Scientist: The target is the tRNA threonylcarbamoyladenosine biosynthesis protein TsaE from Eubacteriales.

Target sequence: MIQLSFTTRSPAETQSLAERLAALLQPGDVLAYTGPMGAGKTTFTVGLARGLGSTDWVSSPTFALVQEYRGPRPLCHFDFYRITGEEDLYATGFFDYLDGRRILAVEWSERVPGALPEKAIRIGFEPLGGDVRRITITGEDRLAALGPGDGAPLSSTTGDD

Starting minibinder: PPVDAKAEFERFKKDFPKFLEGISEKDLEETLEEVAKLGLTSSHEVPKEFFKIIIKKKKELAQ

Structure prediction before any mutation:
């Protein structure tokens, strides 16, 4: 597992980072977003969907539960904000999407932590003022291909001891 | 041809260990047997059946 940190200074930079991540995604990958409203999750998802080859309109699926962005590599975008537990989530059909083929982006995944695979890619969004964002990406070692971002990968937090 | 339900369940246990916290070995064995009886031929359909059965068992334990 590695952790990478990126500072983006515009919506275009946030989208470009997401496009680069899209190139590394595999069938069945699950992305778990964390961060406050307005921190860049929708902007990032625009870039992610575009990098997967979609031209669909990207919006938050909070009330719809799921939005699918169609294309050669479809992206399924979920929001668990209103989910109360595993049974509630099952009734929505979410578990049909954990099929090893679909790529998922999941907001508020902490509502049902057992619903995510151990290998889920975690993406943290932190607003730093204006259009500046810190975007932290945690996942398997293949994500190192994104480059070091703002510095050395944080998987080595003990490595400079 | 039917999928190897045992192999699929071993993968499921590796992928979703937090989901399975607190589930007895007996309930895990019953879950595997129930899914194996379905005769599924697509591995993509298998994980949702594991989730379905285990969620039902968890609900019964909470009563």
């Amino acid at each position: 597992m590695i952790q990478l940190s990126f500072t983006t200074r515009s919506p275009a930079e946030t989208q470009s980072l997401a496009e680069r991540l899209a190139a590394l995604l595999q069938p069945g990958d699950v992305l778990a977003y964390t961060g406050p409203m307005g921190a860049g999750k929708t902007t990032f998802t625009v870039g992610l969907a575009r990098g997967l080859g979609s031209t669909d309109w990207v919006s938050s699926p909070t009330f719809a539960l799921v939005q699918e962005y169609r294309g050669p590599r479809p992206l399924c975008h979920f929001d668990f904000y209103r989910i109360t537990g595993e049974e509630d989530l099952y009734a929505t059909g979410f578990f049909d999407y954990l099929d090893g083929r679909r790529i998922l982006a999941v907001e508020w995944s902490e509502r049902v932590p057992g619903a995510l695979p151990e290998k889920a890619i975690r993406i943290g969004f932190e607003p730093l003022g204006g259009d500046v964002r810190r975007i932290t990406i945690t996942g398997e070692d293949r994500l190192a291909a994104l480059g070091p971002g703002d510095g050395a990968p944080l998987s080595s937090t003990t490595g400079d001891d | 041809p039917p999928v190897d339900a045992k192999a699929e369940f071993e993968r499921f246990k590796k992928d979703f260990p937090k989901f399975l916290e607190g589930i007895s070995e007996k309930d895990l064995e019953e879950t595997l047997e129930e899914v194996a009886k379905l005769g599924l031929t697509s591995s993509h359909e298998v994980p949702k059946e594991f989730f379905k059965i285990i969620i039902k068992k968890k609900k019964e334990l909470a009563q």

Colleague: Every structure and binding outcome here comes from computation, not from experimental measurement.

Scientist: What does F16L+K58R do to the binder? Its loop residue F16 rests against target L98, A115, L116 and P117, while K58 in helix 3 forms a salt bridge with target E86.

Colleague: The variant is predicted to be severely damaging, so the start remains the working design. No reliable binding arrangement emerges. Leucine may cover the hydrophobic patch less fully than an aromatic ring, though arginine's different shape could also matter.

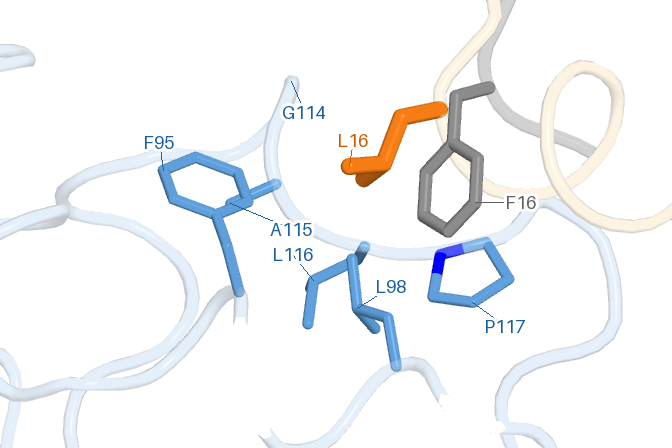
F16L is shown near target F95, L98 and G114 to P117, with the old side chain gray, the new one orange and target residues blue. Dashes in these pictures mark polar contacts in a single prediction; the text goes by what most predictions agree on, which may be fewer bonds.

Scientist: How about P47E+K59S, both in helix 3? P47 grazes target L98, and K59 lies against target E87 in a salt bridge.

Colleague: It is far inferior by the score, and its placement is uncertain. Serine cannot keep the salt bridge, and glutamate adds negative charge near an acidic surface; either might be responsible.

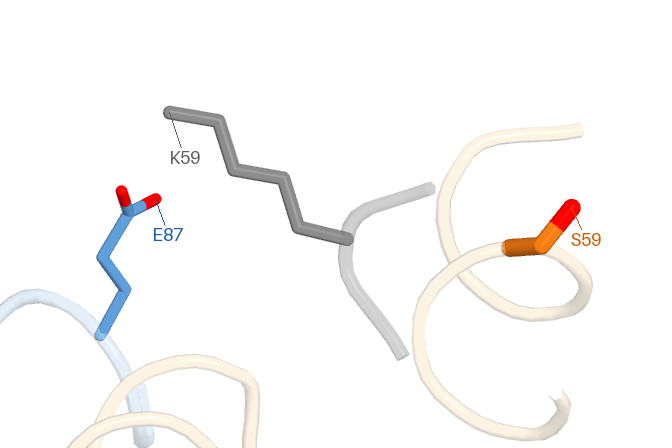
K59S is overlaid on the earlier pose beside target E87.

Scientist: And H44Y+K59E? H44 in helix 3 hydrogen-bonds to the backbone of target D99 and touches target R101, while K59 pairs with target E87.

Colleague: This is predicted to be highly damaging, with no dependable model of the complex. Glutamate would probably repel target E87, and the larger tyrosine may not reproduce histidine's hydrogen bond.

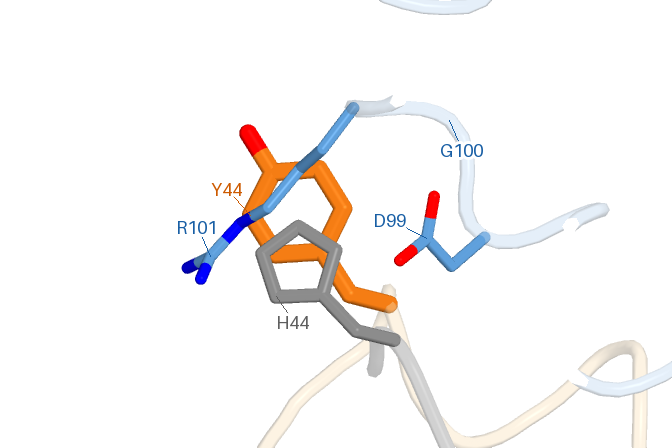
H44Y appears with target D99, G100 and R101.

Scientist: F16V+I55T changes the ring beside target L98 and A115 to P117, plus a helix 3 isoleucine contacting target E87, Y90 and F95. What happens?

Colleague: By the score it is greatly inferior, and the new contacts are unresolved. Valine is smaller and threonine more polar than what they replace, so two patches plausibly lose hydrophobic cover together.

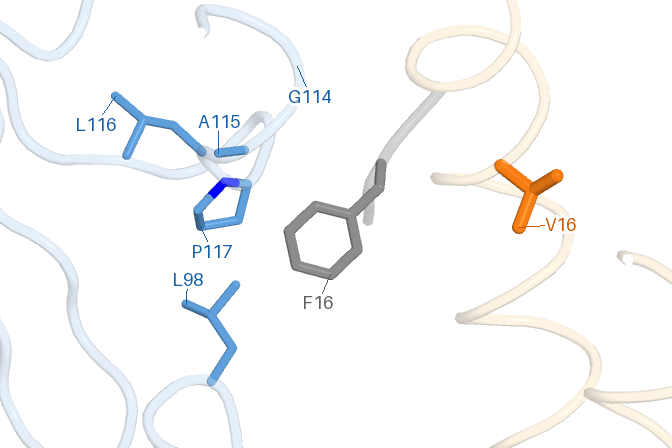
F16V is superimposed on the earlier pose near target L98 and G114 to P117.

Scientist: What about F19V+K48E? F19 in the loop meets target E86 and G114, and K48 in helix 3 leans on target D96.

Colleague: The pair is predicted to be very damaging, leaving no convincing fit. Valine may leave a gap under the loop, while glutamate would put a like charge beside target D96.

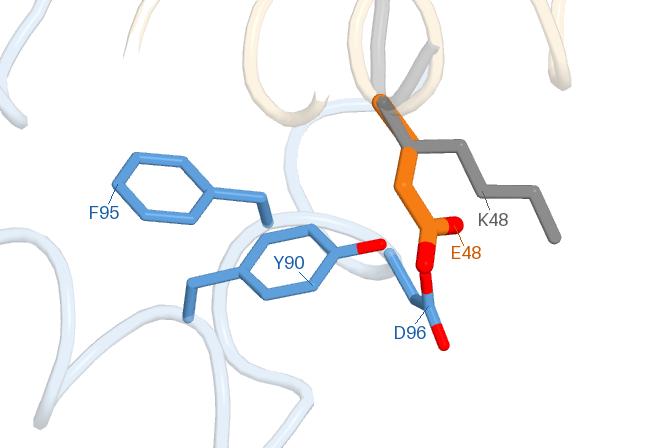
K48E is laid over the earlier pose with target Y90, F95 and D96.

Scientist: How does F16I+K59S fare? F16 covers the target patch around L98, and K59 bridges to target E87.

Colleague: It comes out far inferior by the score, without a trustworthy position on the target. Isoleucine is hydrophobic, but its branched shape may substitute poorly for a flat ring. Removing the lysine's charge could equally explain it.

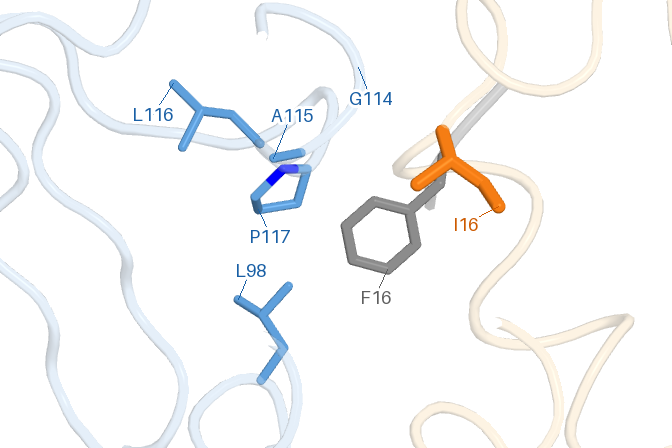
F16I is placed on the earlier pose beside target L98 and G114 to P117.

Scientist: And K58H+K59R, at the two lysines that form salt bridges with target E86 and E87, respectively?

Colleague: That is predicted to be strongly damaging. Binder R59 keeps the bridge to target E87, but binder H58 makes no consistent contact. This suggests the bridge to target E86 matters, since histidine is shorter and mostly uncharged, although the swaps are not tested separately.

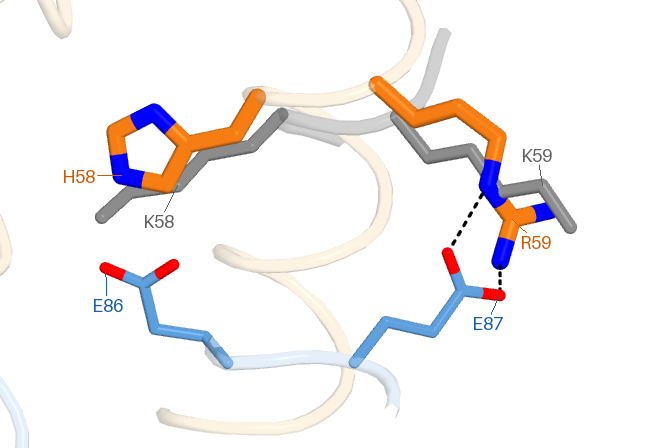
K58H+K59R is drawn with target E86 and E87.

Scientist: What comes of P47L+I55Y? P47 just brushes target L98, while I55 sits against target E87, Y90 and F95.

Colleague: The variant is much inferior by the score and cannot be placed reliably. Tyrosine may be too bulky for isoleucine's space, and replacing proline could alter the helix locally.

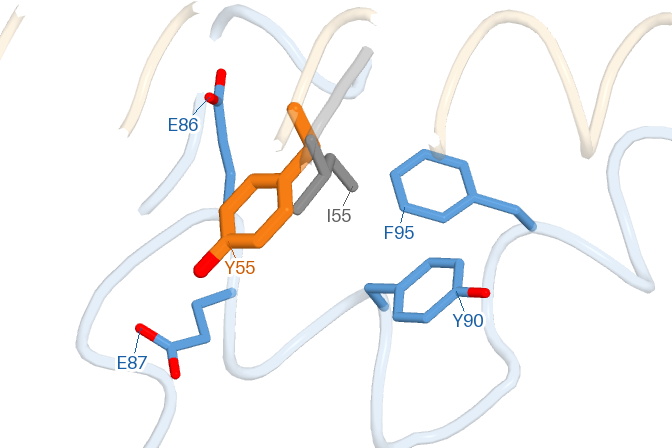
I55Y is shown among target E86, E87, Y90 and F95.

Scientist: How about D15I+K59E? D15 in helix 1 shares a backbone-to-backbone hydrogen bond with target E118, and K59 pairs with target E87.

Colleague: These swaps are predicted to be severely damaging, and no clear interface emerges. Isoleucine could in principle keep a backbone bond, so I suspect the charge reversal facing target E87.

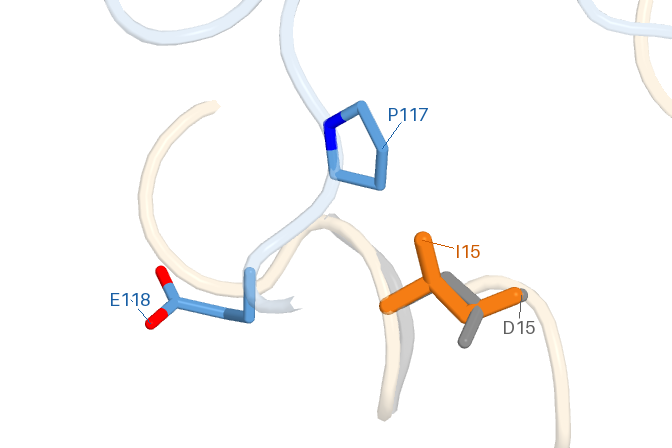
D15I is overlaid on the earlier pose near target P117 and E118.

Scientist: And D15E+P47Q? D15 has that backbone bond to target E118, and P47 has its glancing contact with target L98.

Colleague: This variant is predicted to be advantageous and becomes the working design. Binder E15 keeps the backbone bond, while Q47 has no persistent contact. Binder H44 now lies against target D96 and hydrogen-bonds to the backbones of target D96 and L98, giving up its bond to D99 and contact with R101. Binder I55 loses contact with target F95. Removing proline may let helix 3 settle differently, but neither swap can take sole credit.

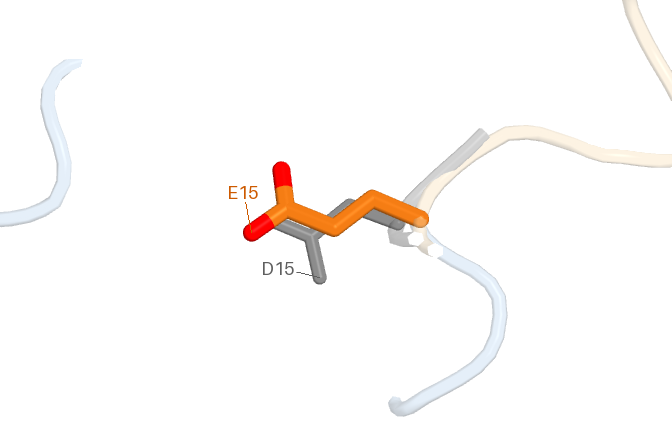
D15E is shown with no target residue close enough to draw.

Scientist: From that design, what does P17R+K58A do? P17 in the loop touches target E118, and K58 lies along target E86 in a salt bridge.

Colleague: By the score it is far inferior, with no credible docking. Alanine cannot form the bridge, and losing proline may loosen the loop, whatever attraction arginine offers target E118.

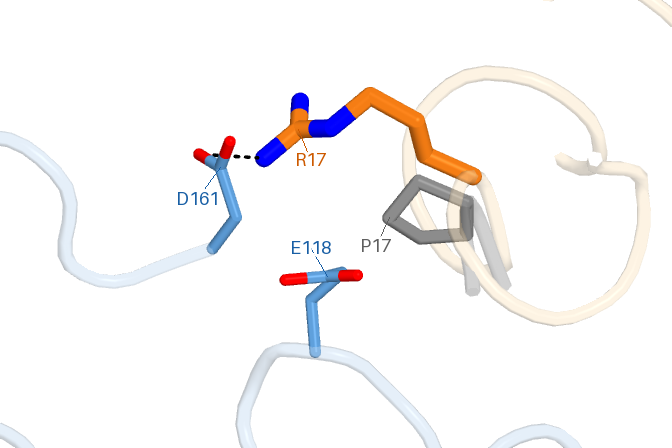
P17R appears with target E118 and D161.

Scientist: What about K18R+E49M? K18 in the loop now only skims target G114, and E49 in helix 3 has no lasting target contact.

Colleague: It is superior by the score, so both swaps join the working design. Binder R18 lightly touches target P113, G114 and E118, and M49 makes no consistent contact. Elsewhere, binder H44 gains a hydrogen bond to the backbone of target F95, and binder Q47 gains one to that of target L98. The swapped residues' own contacts explain little, though removing a negative charge may suit this acidic site.

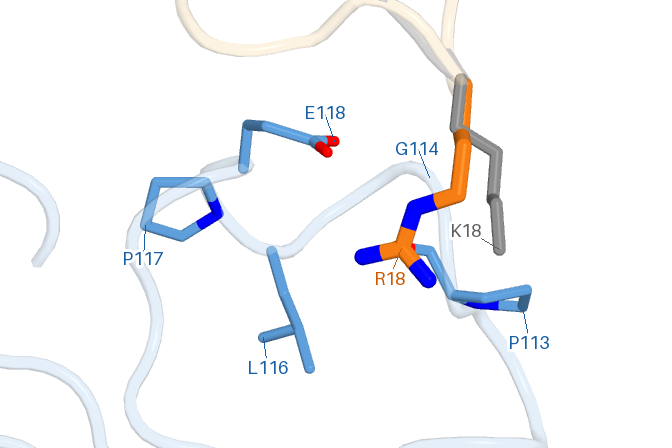
K18R is drawn near target P113, G114, L116, P117 and E118.

Scientist: Building on that, how does R18M+K58F do? R18 has those light contacts, and K58 still bridges to target E86.

Colleague: It is predicted to be highly damaging, and its contacts cannot be assigned. Two positive charges disappear, probably reducing attraction to the target, and phenylalanine offers no charge to pair with glutamate.

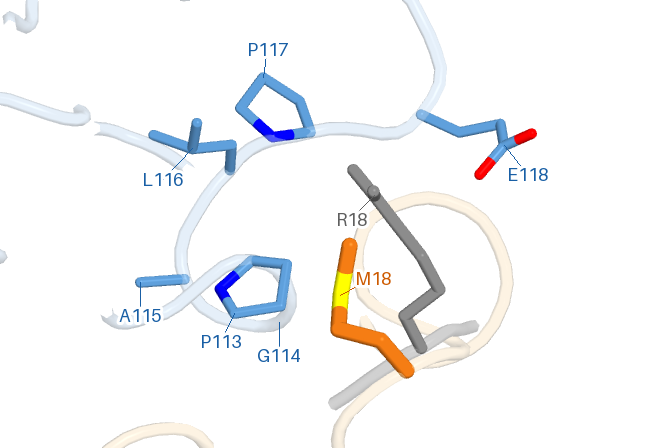
R18M is superimposed on the earlier pose beside target P113 to E118.

Scientist: And K14E+K52P? K14 in helix 1 grazes target E118, while K52 in helix 3 rests on target Y90.

Colleague: The result is greatly inferior by the score, with no well-defined complex. Proline within the helix probably distorts it, and the new glutamate may repel target E118.

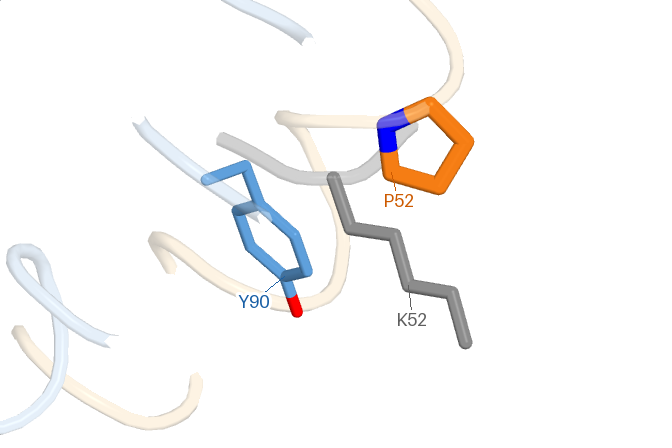
K52P is laid over the earlier pose next to target Y90.

Scientist: What happens with F16L+K48R? F16 still covers target L98 and A115 to P117. K48 now contacts target F95 and D96, forming a salt bridge with the latter.

Colleague: Although conservative, the pair is predicted to be very damaging, and the binder's position is unresolved. Both variants containing F16L fare badly, which points toward the lost ring, but each also turns an interface lysine into arginine.

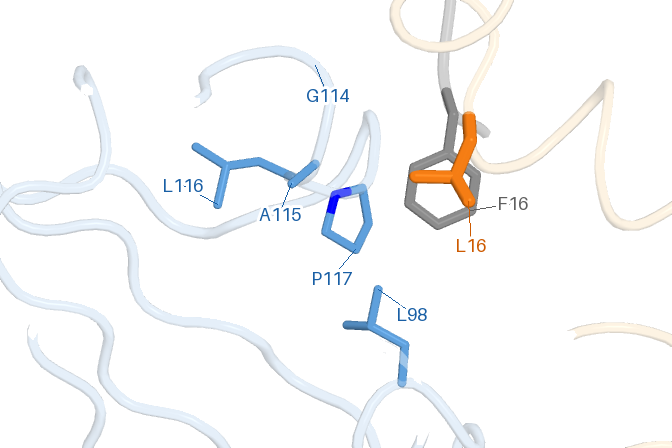
F16L is shown against target L98 and G114 to P117.

Scientist: How about F16K+R18F? F16 occupies that same patch, and R18 brushes target P113, G114 and E118.

Colleague: It is far inferior by the score and yields no reliable arrangement. Burying lysine's charge against hydrophobic residues is probably costly, and a ring two positions along apparently cannot compensate.

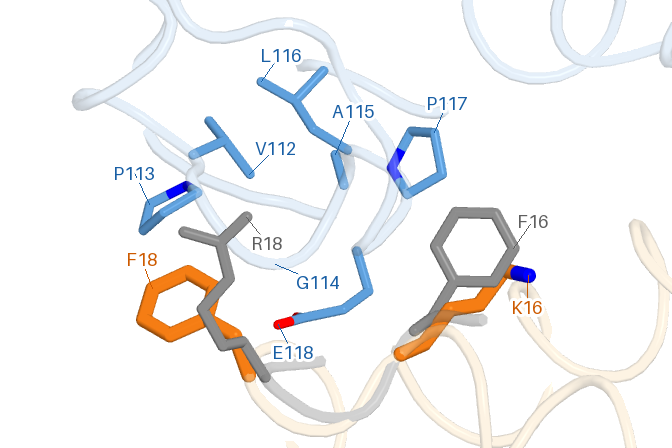
F16K+R18F is placed on the earlier pose alongside target V112 to E118.

Scientist: And F16S+F51V? F16 meets target L98 and A115 to P117, while F51 in helix 3 presses against target F95 and L98.

Colleague: This is predicted to be severely damaging, with no dependable interface. Both rings beside target L98 give way to smaller side chains, likely removing much of the hydrophobic contact.

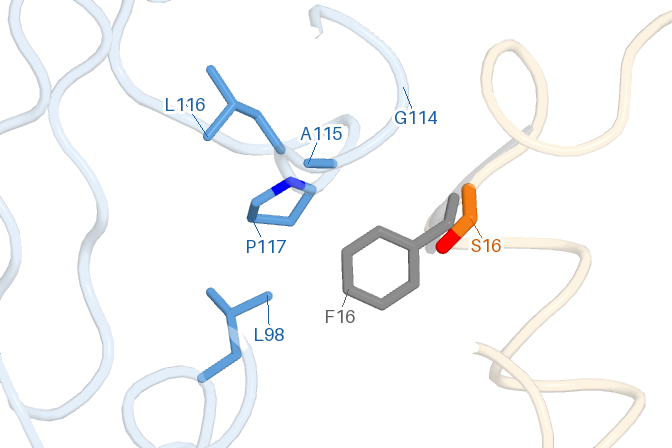
F16S is overlaid on the earlier pose with target L98 and G114 to P117.

Scientist: Which design is best overall?

Colleague: The working design carrying D15E+K18R+P47Q+E49M, which is far superior to the start by the score and has a confidently predicted interface.

Its sequence is: PPVDAKAEFERFKKEFPRFLEGISEKDLEETLEEVAKLGLTSSHEVQKMFFKIIIKKKKELAQ

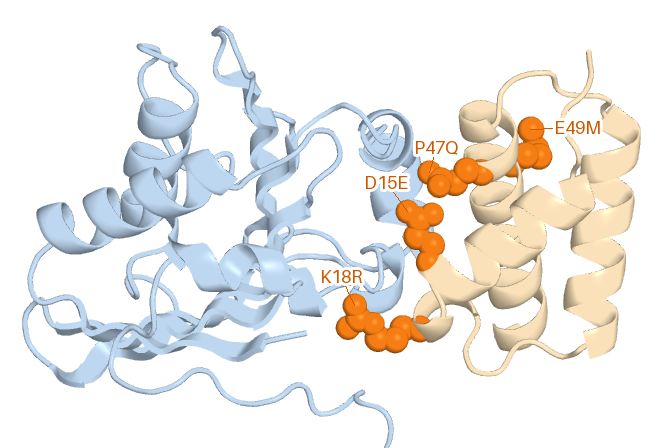
The whole final complex shows the target in pale blue and the binder in pale orange, with side chains that differ from the start as orange spheres.

Scientist: What does this target want from a binder?

Colleague: The predictions favor a hydrophobic center bordered by positive charges, though paired swaps make each position's role an inference. They favor aromatic F16 against target L98 and A115 to P117, F51 against target F95 and L98, and F19 beside target E86 and G114. Near target Y90, they favor the binder's medium-sized hydrophobic I55 and helix-compatible K52.

Binder lysines 48, 58 and 59 pair with target D96, E86 and E87, respectively. The target's backbone offers further predicted anchors: F95, D96 and L98 for binder H44, L98 for the polar binder Q47, and E118 for the backbone of binder E15.

The predictions argue against shrinking the rings, placing a charge at binder position 16, neutralizing or reversing those lysines, or putting proline in the middle of helix 3. They favor keeping those anchors while adjusting side chains that have little direct contact with the target.